# Fitting a helical minibinder to a rhodanese domain

How can a small protein cover a surface where greasy side chains, charged arginines and an exposed loop backbone lie side by side? Burying hydrocarbon is favorable, but polar groups that lose their water need new partners. A 68-residue minibinder faces this problem on a rhodanese domain-containing protein from Bacteroidota.

Target sequence: MNHNPSHHSNSPDITAAELHERLKAGEKLSIIDVREPIEFHTHNVGGENIPLGKLTQEPDELPFDEGEEIILICQAGLRSRTAQQILQQNGYTHTRNLKGGLLALRRLGG

Starting binder: MSREILEIILRQIGENIEEYLRYREALERNGNPSDAEREALAELREEIEFSMGVYVRMLAELRAEEAQ

Folding the sequences together gives this model.
Amino acid sequence: MNHNPSHHSNSPDITAAELHERLKAGEKLSIIDVREPIEFHTHNVGGENIPLGKLTQEPDELPFDEGEEIILICQAGLRSRTAQQILQQNGYTHTRNLKGGLLALRRLGG
Amino acid sequence: MSREILEIILRQIGENIEEYLRYREALERNGNPSDAEREALAELREEIEFSMGVYVRMLAELRAEEAQ
């Protein structure tokens, strides 16, 4: 059955709708926000702030298990897709990119 | 290890430029984009430009290491 809501975590992308529902439900999520610190401190949805440039230097030293679902976030979804590819190359097998970034998530809250 | 990451970044820049251009073309075809669509297009461009900066910095660092 392709219509099984309990298996959203296997997709390489996470939609803003799924993330919104999980955050609203208070689920503990492993999130990496790859934006610059100034962007993160201005507005964020939690998680670890690991800017893309820093991630390129030490991509295998994250505070998460390699098989853990890791949600990657940036403003529009492109920086985080790059981070996703880097982490996948470095053994992080369950990475999911927020499609459309925080812009897409913001539109749901409005 | 650095060269592999550099190659990933460059490939993603290319794919992201293609996505940006497809989105821009779709908006132009439909005419009169909304403020939200204009913002999304601008943010996509800015993220590509940022990734180019990361690429250029890493390339410079790799070239400096090879010169040692």
């Amino acid at each position: 059955m392709n219509h099984n809501p309990s298996h959203h975590s296997n997709s390489p992308d996470i939609t803003a709708a799924e993330l919104h529902e999980r955050l609203k439900a208070g689920e503990k999520l492993s999130i990496i926000d790859v934006r610059e610190p100034i962007e993160f401190h201005t507005h964020n949805v939690g998680g670890e702030n690991i800017p893309l440039g820093k991630l390129t230097q030490e991509p295998d030293e994250l505070p998460f298990d390699e098989g853990e679902e890791i949600i990657l976030i940036c403003q529009a979804g492109l920086r985080s897709r790059t981070a996703q590819q880097i982490l996948q190359q470095n053994g992080y097998t369950h990475t999911r990119n927020l499609k459309g970034g925080l812009l897409a998530l913001r539109r749901l809250g409005g | 290890m650095s060269r592999e990451i550099l190659e990933i970044i460059l490939r993603q820049i290319g794919e992201n430029i293609e996505e940006y251009l497809r989105y821009r073309e779709a908006l132009e075809r439909n005419g009169n984009p909304s403020d939200a669509e204009r913002e999304a297009l601008a943010e996509l461009r800015e993220e590509i430009e940022f990734s180019m900066g990361v690429y250029v910095r890493m390339l410079a660092e790799l070239r400096a290491e090879e010169a040692q």

The binder's first helix lies mainly against the target helix running from Leu78 to Gln89. Its second crosses the target's Cys74 to Gly77 loop, reaching Arg107 at one end and Thr56 at the other.

Every structure and binding effect described here is computed rather than measured. All substitutions are in the binder, and each mutant is compared with the template, the best design so far.

## Isoleucine 9 to threonine, isoleucine 48 to methionine

Ile9, in the first helix, grazes target Thr56, Thr82 and Ile86, while Ile48, in the second, rests on target Leu78. After both substitutions, how well does the binder bind?

Probably far less well. Thr9 settles against target Thr82, but Met48 hardly reaches Leu78, and binder Phe50 leaves target Leu52. Poorer coverage of these leucines may explain the loss.

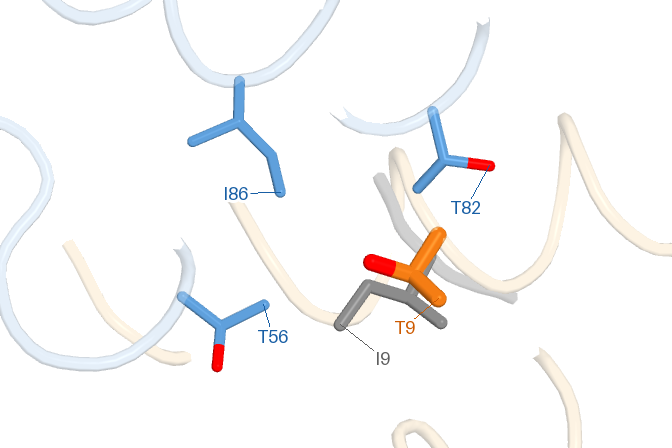
Isoleucine 9 to threonine, with the old side chain gray, the new one orange, and target Thr56, Thr82 and Ile86 blue. Each close-up shows one of several predicted models, with close polar atoms joined by dashes; the discussion ignores those that don't recur across predictions.

## Asparagine 16 to serine, glutamate 47 to glutamine

Asn16 touches target Leu78. Glu47 hydrogen-bonds to the target backbone from Gln75 through Arg79 and forms a salt bridge with Arg79. Should this pair go into affinity maturation?

No; it is predicted to undermine binding severely, and no reliable complex emerges. Neutral glutamine cannot form the salt bridge, a plausible cause, although serine's effect is not separated.

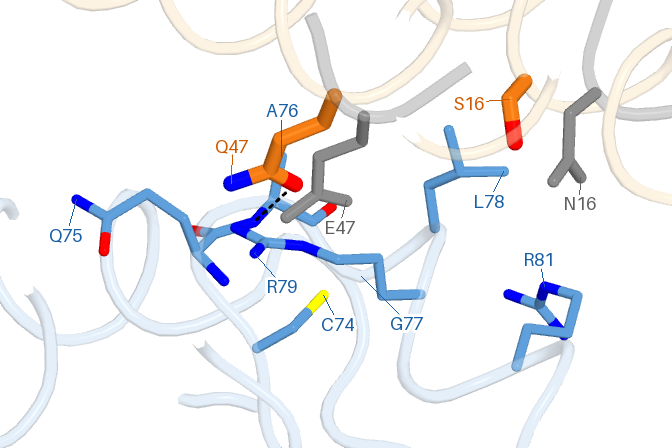
Glutamate 47 to glutamine and asparagine 16 to serine, with target Cys74 through Arg79 and Arg81.

## Isoleucine 8 to valine, leucine 44 to isoleucine

Ile8 lies against target Gln85, Ile86 and Gln89, and Leu44 against target Ala76 and Leu78. What do these substitutions do to binding strength?

Predicted strength falls sharply, and the binder's placement becomes uncertain. Valine shortens one side chain and isoleucine moves the branch of the other, so hydrophobic character without the matching shape may be insufficient.

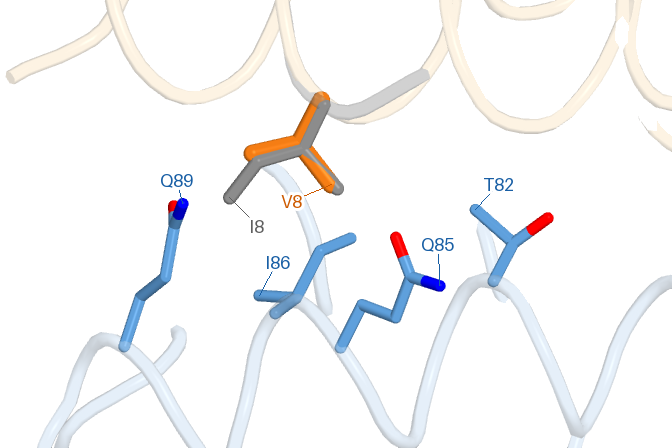
Isoleucine 8 to valine, with target Thr82, Gln85, Ile86 and Gln89.

## Glutamate 4 to glutamine, isoleucine 8 to valine, glutamate 39 to isoleucine, phenylalanine 50 to methionine

Glu4 brushes target Gln89, beside Ile8's patch. Binder Glu39 pairs with target Arg106, and Phe50 covers target Glu36, Leu52 and Arg79. How would this mutant's affinity compare with the template's?

It is expected to be lower. Gln4 still brushes Gln89, but Ile39 has no lasting partner, Val8 keeps only target Gln85, and Met50 only Arg79. The lost salt bridge and thinner packing probably outweigh new contacts from binder Ile9 and Gln12.

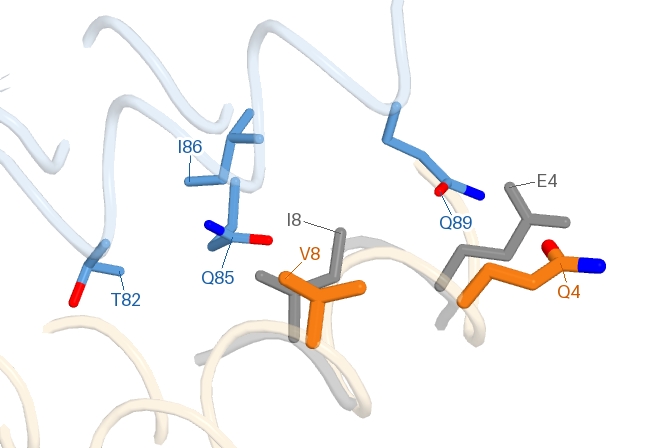
Isoleucine 8 to valine and glutamate 4 to glutamine, with target Gln85, Ile86 and Gln89.

## Isoleucine 5 to phenylalanine, glutamate 47 to aspartate

Ile5 sits against target Thr56 and Ile86, while Glu47 reaches into the target loop. Is binding tighter, looser or the same with these replacements?

Much looser, by prediction. Asp47 keeps the salt bridge but loses the backbone hydrogen bonds to target Gln75 and Arg79. Phe5 merely skims target Gln89 and Asn90. Aspartate may be too short, the ring too bulky, or both.

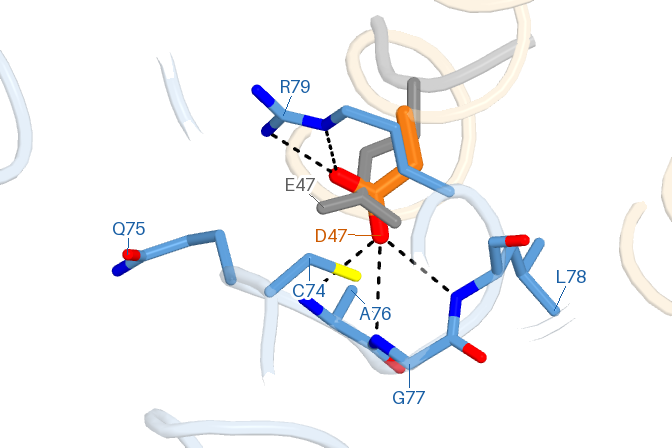
Glutamate 47 to aspartate, with target Cys74 through Arg79.

## Isoleucine 9 to threonine, glutamate 47 to glycine

Ile9 makes only glancing contacts, whereas Glu47 engages the target's loop and Arg79. Would this mutant bind better or worse than the template?

Far worse, the prediction says, with no dependable bound arrangement. Glycine removes the carboxylate and tends to destabilize helices, and either effect could contribute.

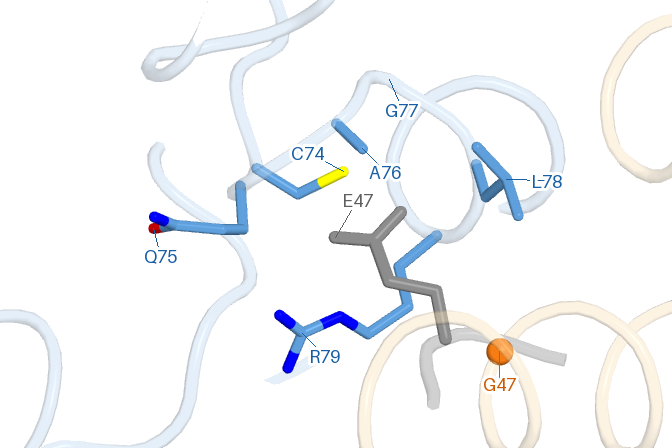
Glutamate 47 to glycine, with target Cys74 through Arg79.

## Alanine 36 to aspartate, glutamate 47 to phenylalanine

Ala36 hydrogen-bonds through its backbone to target Arg107, and Glu47 to the target loop. How well does the binder bind once both are replaced?

Probably much less well, and its position is unresolved. An aromatic ring cannot take over a carboxylate's hydrogen bonds, which likely matters, while aspartate's own effect remains unknown.

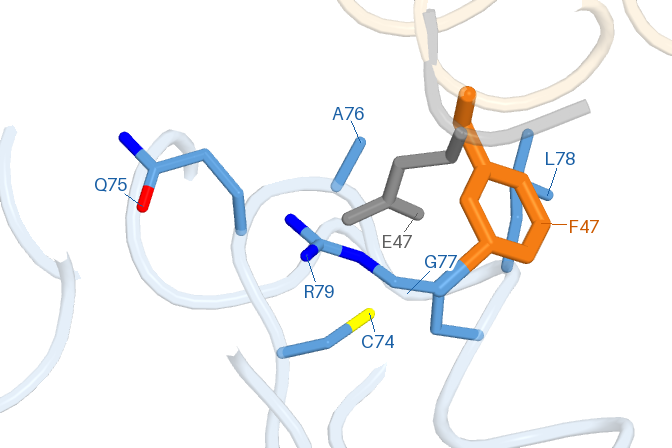
Glutamate 47 to phenylalanine, with target Cys74 through Arg79.

## Alanine 36 to valine, isoleucine 48 to asparagine

Ala36 meets target Arg107 at the interface's edge, and Ile48 meets target Leu78 near its center. Do these substitutions belong in affinity maturation?

No; modelled binding suffers greatly. Val36 leans on Arg107, but Asn48 scarcely touches Leu78, and binder Phe50 loses target Leu52. Both losses also accompany methionine at position 48, suggesting that isoleucine supports the surrounding nonpolar packing.

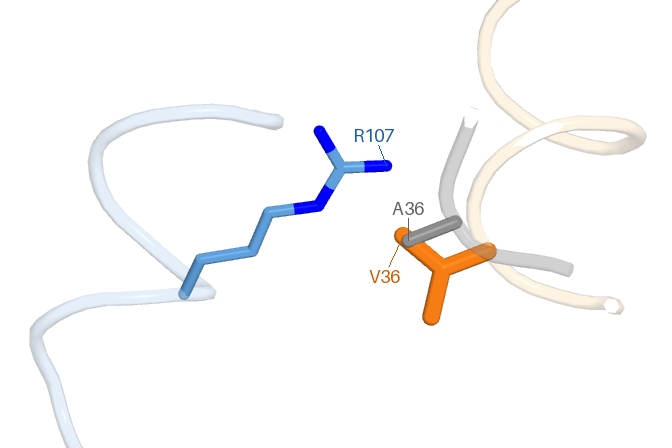
Alanine 36 to valine, with target Arg107.

## Glutamate 19 to leucine, phenylalanine 50 to leucine

Glu19 forms a salt bridge with target Arg81, and Phe50 spans target Glu36, Leu52 and Arg79. What is the impact of leucine at both positions?

Computed binding strength drops steeply, leaving no trustworthy structure. Losing a charge pair together with a broad aromatic surface is a likely reason, though their shares are unknown.

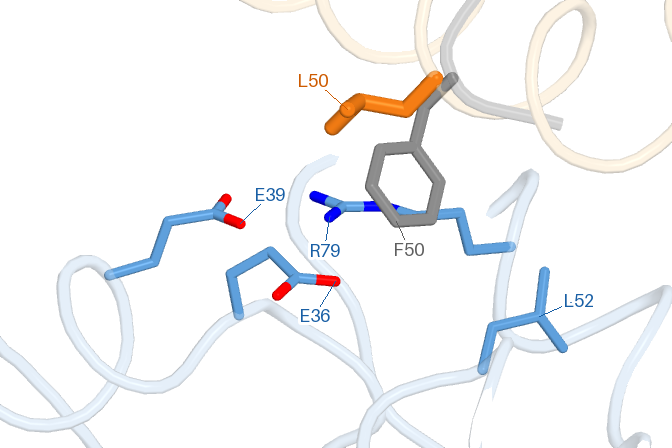
Phenylalanine 50 to leucine, with target Glu36, Glu39, Leu52 and Arg79.

## Isoleucine 5 to threonine, glutamine 12 to glutamate, asparagine 16 to serine, phenylalanine 50 to histidine

Gln12 touches target Thr82 and Gln85, and Asn16 target Leu78. Ile5 and Phe50 cover patches around target Ile86 and Leu52, respectively. What affinity would a binder with all four substitutions have?

Much lower predicted affinity than the template. No convincing complex forms, so the cause is uncertain, but making two hydrophobic contact residues more polar could be costly.

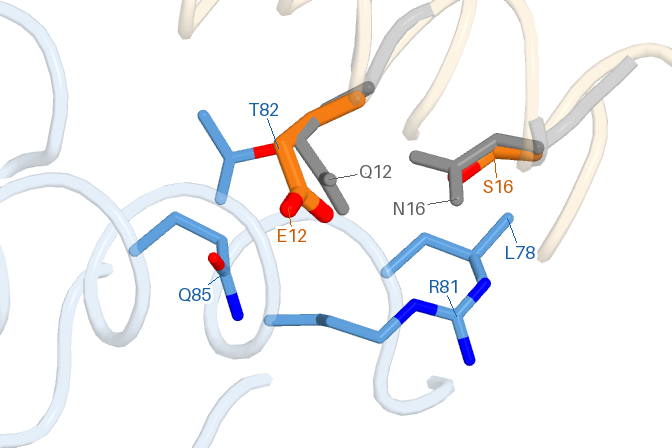
Glutamine 12 to glutamate and asparagine 16 to serine, overlaid on the template's pose, with target Leu78, Arg81, Thr82 and Gln85.

## Isoleucine 9 to valine, serine 51 to methionine

Ile9 lightly touches target Thr56, Thr82 and Ile86, and Ser51, in the second helix, just reaches target Leu52, Arg79 and Thr82. Is the verdict tighter, looser or the same?

Tighter, as modelled, and both substitutions enter the template. Val9 remains peripheral, while Met51 lies against target Leu52, Leu78 and Arg79. Its long nonpolar chain probably fills space that serine leaves empty, although valine may contribute. Binder Glu47 gives up its hydrogen bond to target Gly77.

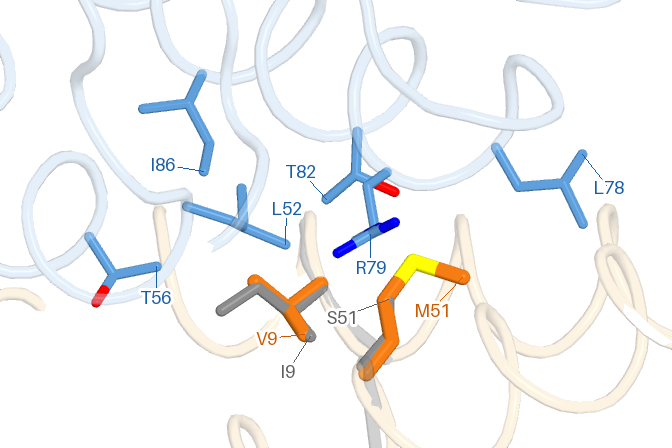
Serine 51 to methionine and isoleucine 9 to valine, with target Leu52, Thr56, Leu78, Arg79, Thr82 and Ile86.

## Glutamate 19 to glutamine, isoleucine 48 to leucine

Glu19 pairs with target Arg81, and Ile48 contacts target Leu78. Would this mutant bind better or worse than the new template?

Worse, according to the prediction. Leu48 maintains its contact, but Gln19 only grazes Leu78. Target Arg81 loses both the salt bridge and a hydrogen bond that binder Asn16 makes in this template, which may account for the decline.

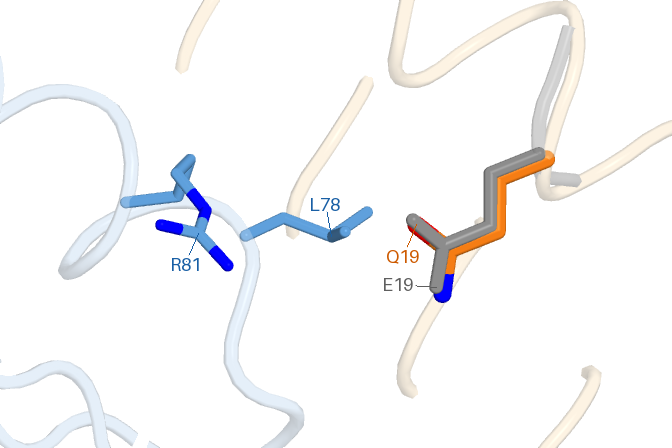
Glutamate 19 to glutamine, with target Leu78 and Arg81.

## Leucine 44 to glutamine, glutamate 47 to arginine

Leu44 covers target Ala76 and Leu78, one helical turn from where Glu47 holds the target loop. How well does the binder bind after these substitutions?

Probably far less well, with no credible docking. Arginine would bring positive charge toward backbone NH groups and target Arg79, while glutamine would weaken the neighboring hydrophobic cover.

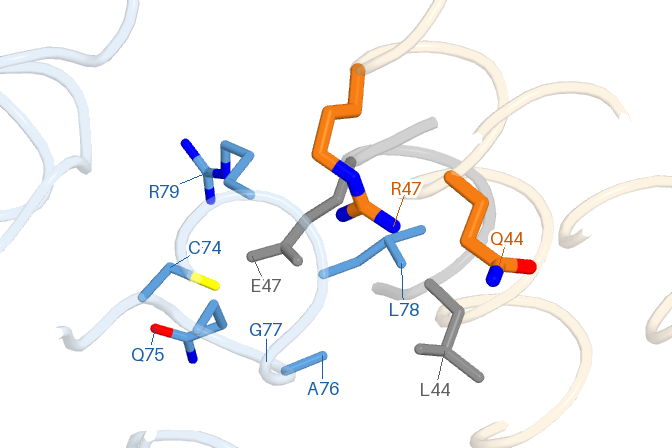
Glutamate 47 to arginine and leucine 44 to glutamine, with target Cys74 through Arg79.

## Alanine 40 to methionine, glutamate 61 to glutamine

Toward opposite ends of the second helix, Ala40 skims target Leu103 and Glu61 skims target Gln57. Should affinity maturation include this pair?

Yes; it is predicted to boost binding, and this mutant becomes the template. Met40 reaches target Ala76, Gly100 and Leu103, while Gln61 stays marginal. Binder Glu43 gains a salt bridge with target Arg79, despite nearing the target's like-charged Glu39. The added nonpolar burial is a plausible source of the gain.

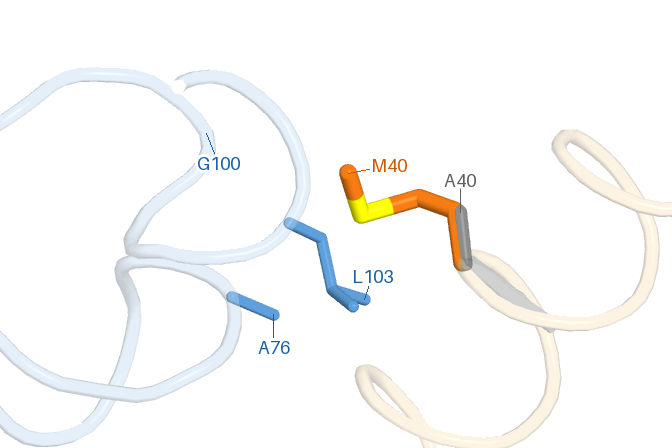
Alanine 40 to methionine, with target Ala76, Gly100 and Leu103.

## Glutamate 4 to arginine, glutamine 12 to glutamate, asparagine 16 to serine, methionine 58 to leucine

Glu4 brushes target Gln89, Gln12 meets target Thr82 and Gln85, Asn16 meets target Leu78, and Met58 rests on target Thr56. How do these substitutions affect binding strength?

Computed strength increases, and all four are carried forward. Arg4 and Leu58 keep their predecessors' contacts, while Glu12 adds a salt bridge and Ser16 a hydrogen bond, both to target Arg81. Better pairing of that arginine probably helps. Glu12 and Ser16 also appear in the earlier mutant with Thr5 and His50, hinting that the latter pair causes its poor showing, though the templates differ.

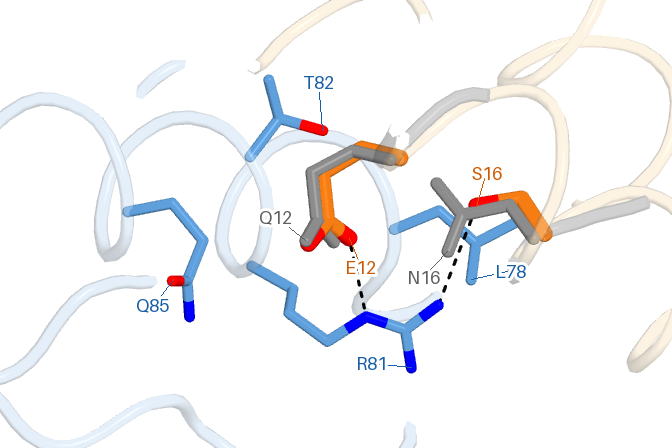
Glutamine 12 to glutamate and asparagine 16 to serine, with target Leu78, Arg81, Thr82 and Gln85.

## Leucine 44 to methionine, tyrosine 55 to histidine

Leu44 lies on target Ala76 and Leu78, and Tyr55 has no consistent target partner. How would this mutant's affinity compare?

It is predicted to be roughly unchanged, so the template stays. Met44 keeps Leu78 but loses Ala76, and His55 remains unengaged. New contacts from binder Ile5 to target Pro59 and binder Met51 to target Thr82 may compensate.

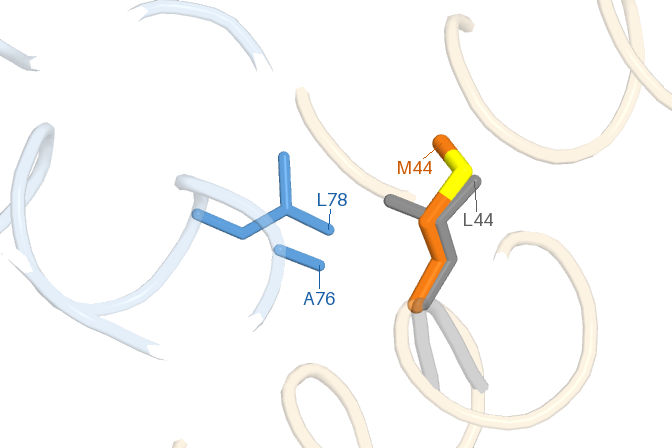
Leucine 44 to methionine, with target Ala76 and Leu78.

## What does this target want from a binder?

The best design carries Arg4, Val9, Glu12, Ser16, Met40, Met51, Leu58 and Gln61. It is predicted to bind far better than the starting design, through a confidently modelled interface.

Final binder: MSRRILEIVLREIGESIEEYLRYREALERNGNPSDAEREMLAELREEIEFMMGVYVRLLAQLRAEEAQ

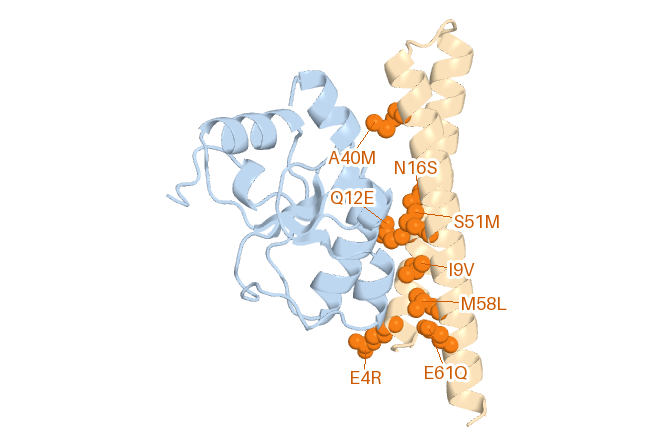
The final complex, with the target pale blue, the binder pale orange and the substituted side chains as orange spheres.

The predictions favor glutamate at binder position 47, with the charge and reach to engage the target's loop backbone and Arg79. Every mutant replacing it fares far worse, although each carries a second substitution. They also favor partners for the target's arginines: Glu12, Ser16 and Glu19 for Arg81, Glu43 for Arg79, and Glu39 for Arg106.

Around these polar contacts, they favor well-fitted nonpolar side chains on the binder: isoleucine at 5, 8 and 48, phenylalanine at 50, leucine or perhaps methionine at 44, and long methionines at 40 and 51. Because the substitutions come in groups, these individual preferences remain inferences. The changes to avoid appear to be shortening or neutralizing Glu47, removing the acids that face arginines, and uncovering target Leu52, Leu78 or Ile86.